The target is a NUDIX hydrolase from Syntrophomonadaceae.

Target sequence: MTRVDVVTCFIEFEGKILLLRRSQAVGSYQQRWAGISGYIEPGNTPLAQAKLEIEEELGLDPEKLILVKQGEPIEVVDRELDRTWIVHPFRFRVSGELALKTNWEHAEYRWIAPQDIVSYDTVPQLDAAWESVK

Starting minibinder: LPYPEADVQAFVDASDSLSAASEEGAELRPSPRDLALIERFAGVSPEESLGRIGSAEGRALLLRDVRAATRVLRKRYFE

Structure prediction before any mutation:
């Protein structure tokens, strides 16, 4: 079972969080809803990786991000993928004006009330990741 | 997907190993296999790669090119 460390980031703006639907072009969980996510590259701290992923996937200046909370890592076992995800969850608030520019990794996005996560067909345990940083 | 998953995995593994060596301050010693993967997926020839690793600035540039390629491929194939 391959163990990989990833970040999952919730972006909060005006009391809502950003949920994004993964595109058909991504390697796993296509069309499922998630936060901003990515592998933690060698040499990067989880926080540094989180900021890199947010900038690449949303076009947001990392200096506009305010870290609200970094949660404890969550083990998510996916036997169909033969993978154990070690999820490092983050909650960021954005200062100032917000303009998103999503890339090819996502088909769409929505700002939702956090309690509405359960209404979406999400990647495994996204609700647990939110609970760790709410 | 235009490449076999095993070849992309080999490139990602080589990239991660080179990045780890650089972070530890170790010499970069890409194998002939690593050099071929870098050429195929990052577009840098073995001769150019070997020339770059001879200086700190060249190593940083090589890793930047290699990491950029792995970010896209990892997301398309594994994330």

Every structure and outcome here is a prediction from computer-generated interfaces, not a measurement.

## Variant 1: Lysine at 76

Mutating the binder's arginine 76 to lysine weakens the modelled interaction, so the starting design remains the parent, the best design so far. Arg76 sits in helix 4 and rests against the target's Trp104, whereas the lysine cannot be placed reliably. Both are positive, which suggests that charge alone is not enough. Arginine's flat guanidinium group may suit a tryptophan ring better than lysine's small amine.

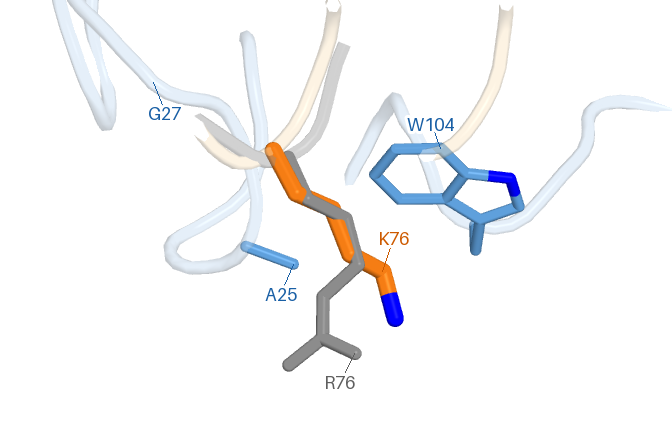
Arginine 76 to lysine, with the old side chain in gray, the new one in orange, and the target's Ala25, Gly27 and Trp104 in blue. The close-ups each come from a single predicted structure, whose polar contacts are dashed; the discussion ignores those that don't recur across predictions.

## Variant 2: Glutamine at 79

Changing glutamate 79 to glutamine leaves the ranking about level, and the parent stays. At the binder's C-terminus, either residue hydrogen bonds through its backbone to the target's Arg22 and Ser28, lies against Gly38 and Tyr39, and bonds to the Tyr39 backbone. The binder's Lys75 also adds a salt bridge to target Glu56. The negative side-chain charge at 79 appears dispensable.

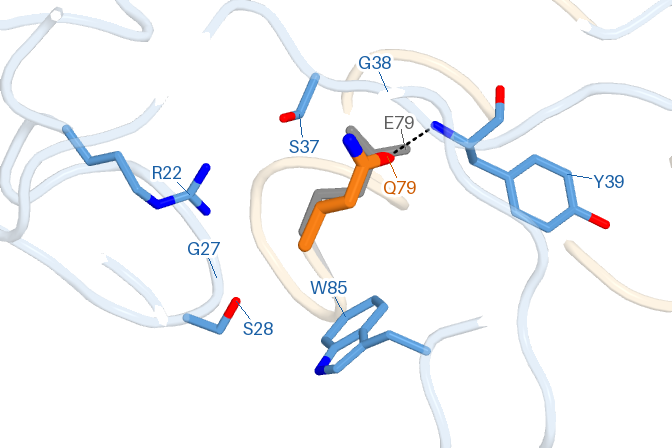
Glutamate 79 to glutamine, near target residues including Arg22, Ser28, Gly38 and Tyr39.

## Variant 3: Alanine at 71

Arginine 71 to alanine brings a large predicted loss. From helix 4, the parent's Arg71 lies along the target's Glu41, Leu52 and Glu56 and forms a salt bridge with Glu56. The model gives no dependable placement for the alanine, but a methyl group has neither the reach nor the charge for those contacts, which probably explains the loss.

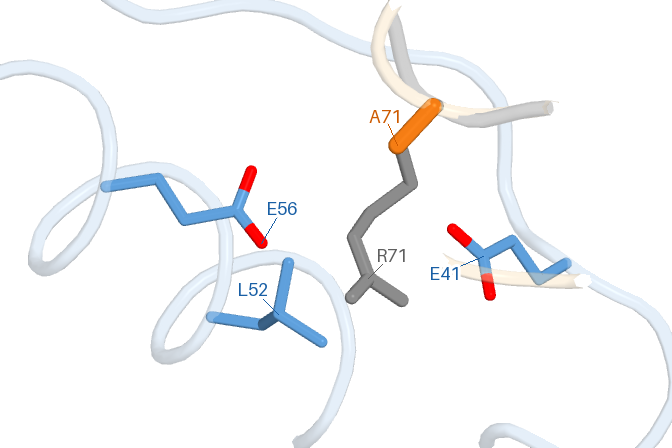
Arginine 71 to alanine, overlaid on the parent's pose beside the target's Glu41, Leu52 and Glu56.

## Variant 4: Glutamate at 76

With arginine 76 mutated to glutamate, the design ranks far worse. Arginine's contact with target Trp104 gives way to a residue whose position is uncertain. The neighbouring binder residue, Lys75, pairs with the target's Glu53, Glu57 and Glu105, so a negative charge may be unwelcome this close to an acidic patch.

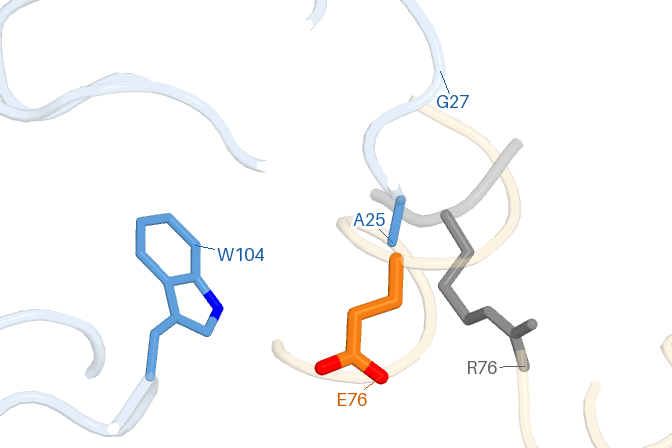
Arginine 76 to glutamate, with the target's Ala25, Gly27 and Trp104.

## Variant 5: Positions 76, 78 and 79

This variant combines arginine 76 to leucine, phenylalanine 78 to proline and glutamate 79 to lysine, and the modelled interaction gets much weaker. In the parent, Arg76 meets target Trp104, the Phe78 backbone bonds to target Arg83, and Glu79 holds target Arg22, Ser28 and Tyr39. None of the replacements can be positioned with confidence. Proline could distort the end of helix 4, and lysine could repel the target's arginines, but the effects cannot be separated.

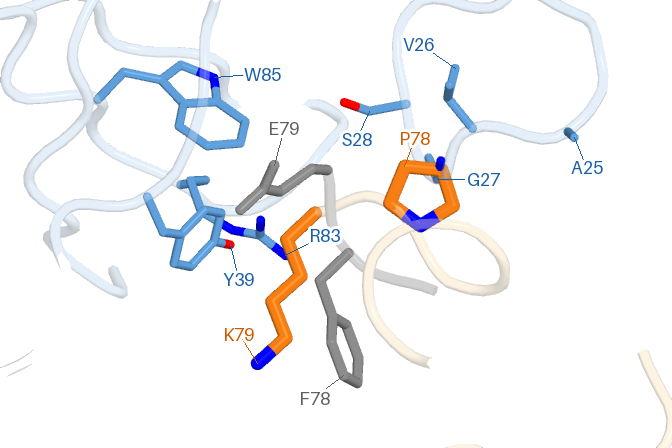
Glutamate 79 to lysine and phenylalanine 78 to proline, overlaid on the parent's pose near the target's Ser28, Tyr39, Arg83 and Trp85.

## Variant 6: Alanine at 23

Glutamate 23 to alanine gives a large predicted gain, and this variant becomes the parent. Glu23, in helix 1, presses against the target's Gly43, while the smaller alanine only grazes it. Elsewhere, the binder's Arg67 gains a salt bridge with target Glu41. One plausible reading is that removing an acidic side chain near the loop carrying Glu41 relieves crowding or repulsion and lets a better charge pair form.

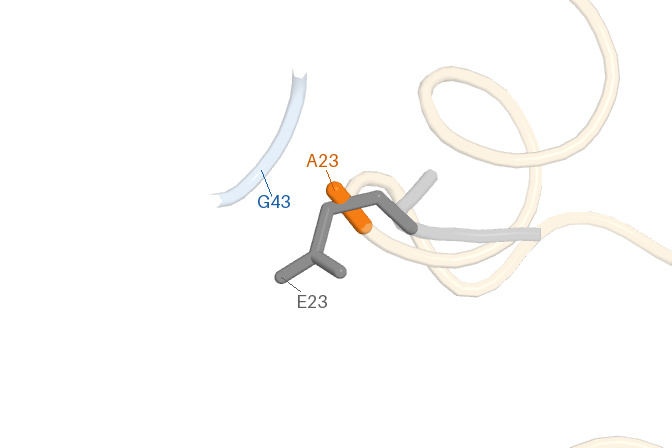
Glutamate 23 to alanine, beside the target's Gly43.

## Variant 7: Arginine at 75

The mutation of lysine 75 to arginine ranks far worse than the new parent. Lys75, in helix 4, forms salt bridges with the target's Glu53, Glu57 and Glu105, leans on Trp104, and shares a backbone hydrogen bond with Gly27. Arginine keeps all of these and adds contact with target Val26 and a bond to the Ser37 backbone. The binder's Ser19 also meets target Pro42.

These contacts do not explain the loss. Perhaps the glutamate cluster accommodates lysine's compact charge better than a broad guanidinium group.

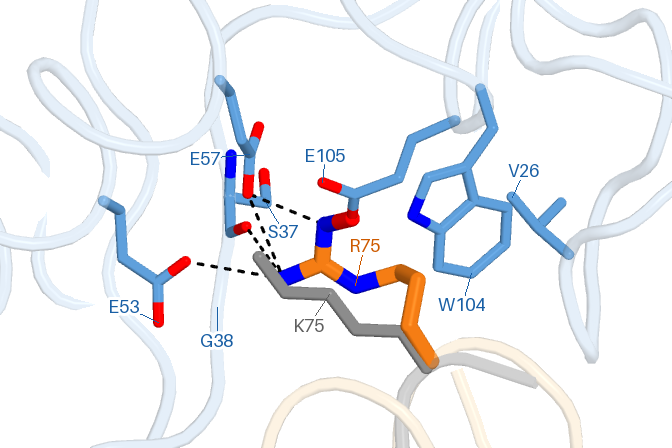
Lysine 75 to arginine, among target residues including Glu53, Glu57, Trp104 and Glu105.

## Variant 8: Phenylalanine at 79

Mutating glutamate 79 to phenylalanine strengthens the modelled interaction, and the change is carried forward. The backbone still bonds to the target's Arg22 and Ser28. The side chain gives up target Tyr39 and settles against Val6, Ser37, Gly38 and Trp85. Covering this partly hydrophobic surface with a ring may outweigh the lost contacts, which include the bond from the binder's Phe78 to target Arg83.

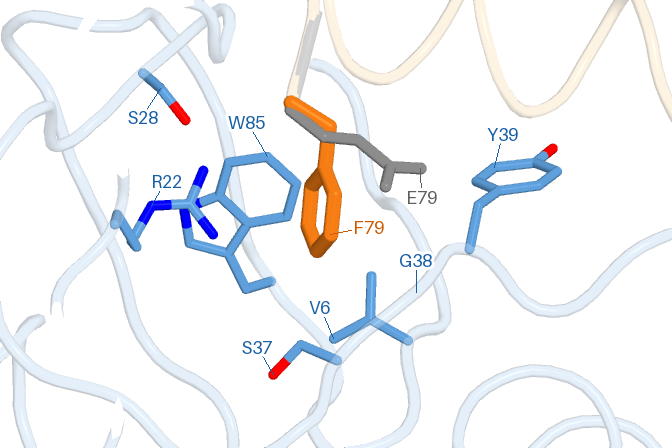
Glutamate 79 to phenylalanine, with target residues including Val6, Ser37, Gly38 and Trp85.

## Variant 9: Positions 26, 76 and 79

Together, alanine 26 to arginine, arginine 76 to methionine and phenylalanine 79 to glutamate produce a predicted loss. Binder position 26 lies in a loop and has no lasting contact with the target in either form. Met76 only brushes the target's Ala25, Val26, Gly27 and Trp104, where arginine sat firmly against Trp104. Glu79 trades the ring's contacts with target Val6 and Trp85 for Tyr39, and the binder's Phe78 regains its bond to target Arg83. Looser packing could be responsible, although no single mutation can be blamed.

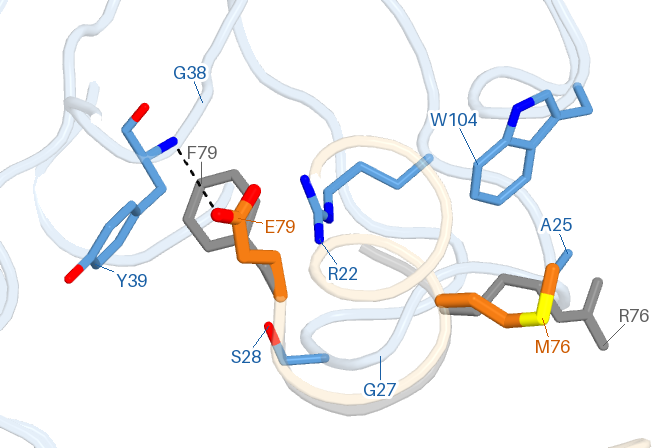
Phenylalanine 79 to glutamate and arginine 76 to methionine, near the target's Arg22, Gly27, Ser28, Tyr39 and Trp104.

## Variant 10: Histidine at 76

Arginine 76 to histidine ranks worse, so the parent is unchanged. Histidine keeps the contact with target Trp104 and adds hydrogen bonds to the backbones of Ala25 and Gly27. The contacts offer no clear reason for the drop, a reminder that extra hydrogen bonds need not improve a prediction.

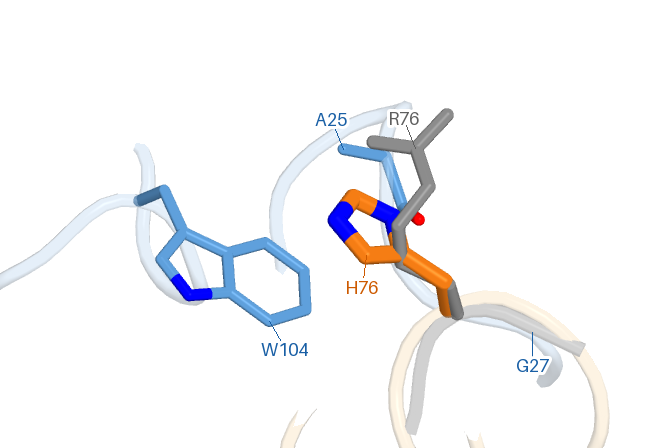
Arginine 76 to histidine, beside the target's Ala25, Gly27 and Trp104.

## Variant 11: Positions 70, 76 and 79

Combining threonine 70 to alanine, arginine 76 to methionine and phenylalanine 79 to glutamate makes the modelled interaction stronger, and all three pass into the new parent. Position 70, in helix 4, makes no consistent target contact before or after. Met76 exchanges packing against target Trp104 for a backbone hydrogen bond with Gly27. Glu79 retains the contacts with target Arg22, Ser28 and Trp85 but loses Val6, Ser37 and Gly38. Meanwhile, the binder's Asp16 now touches and hydrogen bonds to target Tyr39, and Phe78 recovers its bond to target Arg83.

Variant 9 makes the same changes at 76 and 79 to the same parent and ranks worse. The difference therefore lies in adding Ala70, leaving out Arg26, or both. Neither engages the target directly, so an effect on the binder's shape or seating is plausible.

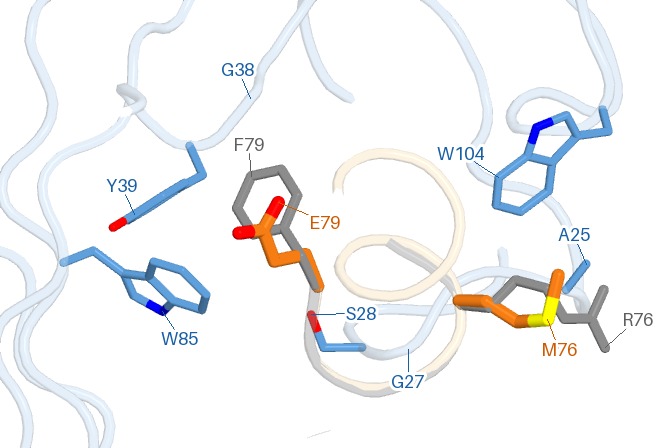
Phenylalanine 79 to glutamate and arginine 76 to methionine, near the target's Gly27, Ser28, Tyr39, Trp85 and Trp104.

## Variant 12: Glutamine at 79, revisited

In this parent, glutamate 79 to glutamine again makes no appreciable difference to the ranking and is not kept. Both residues bond through their backbone to the target's Arg22 and Ser28 and rest on Trp85. None of those contacts requires a charged side chain.

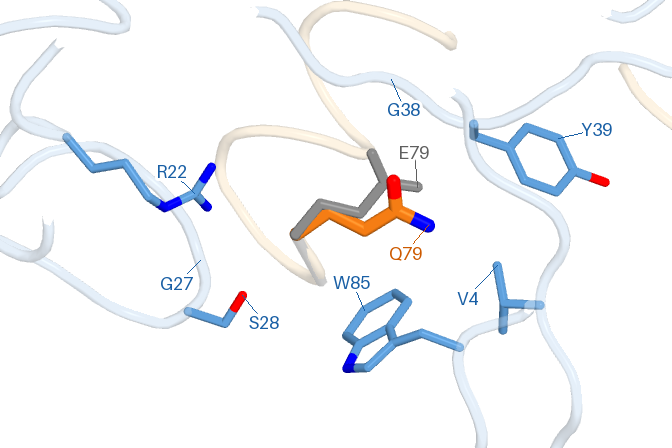
Glutamate 79 to glutamine, with target residues including Arg22, Ser28 and Trp85.

## Variant 13: Positions 12, 75 and 79

Valine 12 to leucine, lysine 75 to arginine and glutamate 79 to glutamine jointly weaken the modelled interaction. Position 12, in helix 1, has no persistent target contact either way. Arg75 again reaches target Val26 and Ser37, but it loses lysine's salt bridge with Glu56 and brings its charge close to the target's positive Arg22. Gln79 adds a bond to the backbone of target Tyr39, while the binder's Phe78 loses its bond to target Arg83.

Arg75 is the likeliest cause, given variants 7 and 12, though Leu12 is never tested alone.

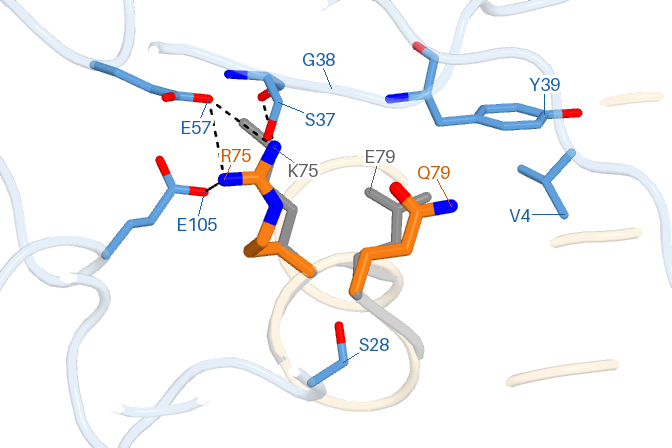
Lysine 75 to arginine and glutamate 79 to glutamine, near the target's Ser28, Ser37, Tyr39, Glu57 and Glu105.

## Variant 14: Tyrosine at 75

For lysine 75 to tyrosine, the predicted loss is large. The parent's lysine pairs with the target's Glu53, Glu56, Glu57 and Glu105, and the tyrosine has no trustworthy position in the model. A bulky, neutral ring cannot replace those salt bridges. Taken with the arginine results, this suggests that the site needs both a positive charge and a slim shape.

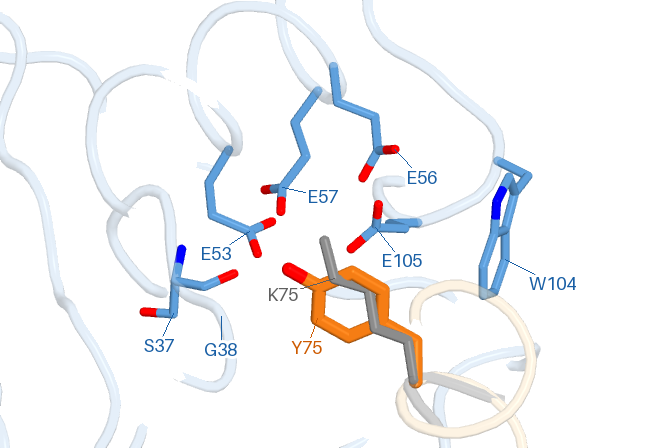
Lysine 75 to tyrosine, overlaid on the parent's pose among the target's Glu53, Glu56, Glu57, Trp104 and Glu105.

## Variant 15: Leucine at 79

Glutamate 79 to leucine ranks about the same as the parent, which stays. Leucine preserves the contacts with the target's Arg22, Ser28 and Trp85, and adds packing against Tyr39 and backbone-to-backbone bonds with Gly27 and Ser28. The binder's Met76 also reaches target Trp104. These additions bring no clear predicted benefit, consistent with a position held mainly through its backbone.

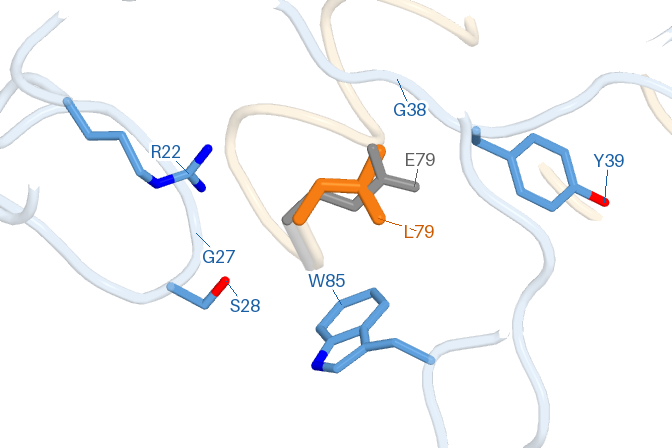
Glutamate 79 to leucine, with target residues including Gly27, Ser28, Tyr39 and Trp85.

## Variant 16: Tryptophan at 74

Changing arginine 74 to tryptophan leaves the modelled interaction much weaker. Arg74, in helix 4, lies against the target's Tyr39. Tryptophan keeps that contact and extends to target Val4 and Arg83, while the binder's Met76 picks up target Trp104 and Glu79 picks up target Gly38 and Tyr39.

However, the binder's Asp16 no longer packs against target Tyr39, and both Ser19 and Arg67 lose contacts with target Pro42. The large ring may shift the binder away from this stretch of the target.

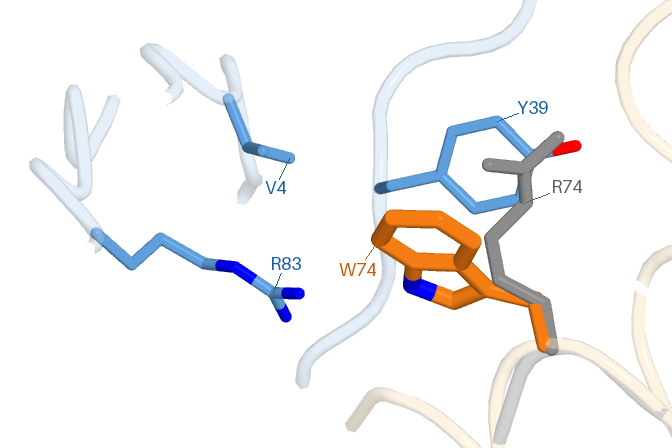
Arginine 74 to tryptophan, beside the target's Val4, Tyr39 and Arg83.

## The best design and what the predictions favor

Variant 11 is the best overall, ranking far better than the start with a confidently predicted interface. Its net mutations are glutamate 23 to alanine, threonine 70 to alanine and arginine 76 to methionine.

Final sequence: LPYPEADVQAFVDASDSLSAASAEGAELRPSPRDLALIERFAGVSPEESLGRIGSAEGRALLLRDVRAAARVLRKMYFE

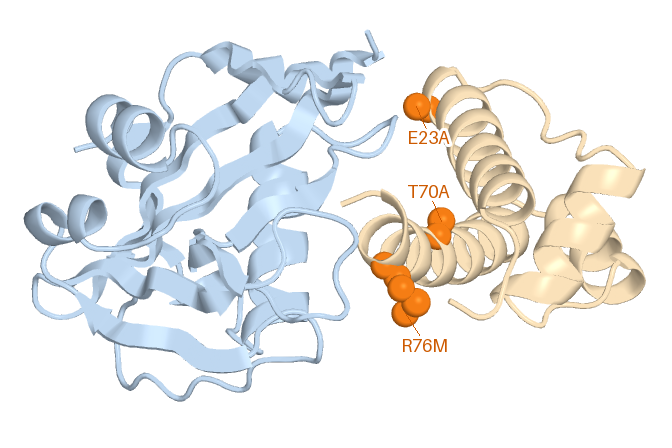
The final complex, with the target in pale blue, the binder in pale orange, and side chains that differ from the start as orange spheres.

The predictions favor a helix 4 that presents positive charges to the target's glutamates. Binder position 75 needs lysine for the cluster of target Glu53, Glu56, Glu57 and Glu105. Arg71 supplies reach and charge for target Glu41 and Glu56, and Arg67 also pairs with that Glu41. In helix 1, Asp16 and Ser19 support the interface at target Tyr39 and Pro42, and a small, neutral alanine is strongly preferred to glutamate at 23.

The binder's tail holds target Arg22, Gly27, Ser28 and Arg83 through backbone hydrogen bonds. Position 79 accepts glutamate, glutamine or leucine, and phenylalanine gives a predicted gain in the one parent where it is introduced. At 76, arginine outranks every single replacement tried, and methionine features in a gain only alongside Ala70 and Glu79.

The modelled results argue against replacing the binder's Lys75, even with arginine, trimming Arg71 to alanine, placing a negative charge at 23 or 76, or putting a bulky tryptophan at 74.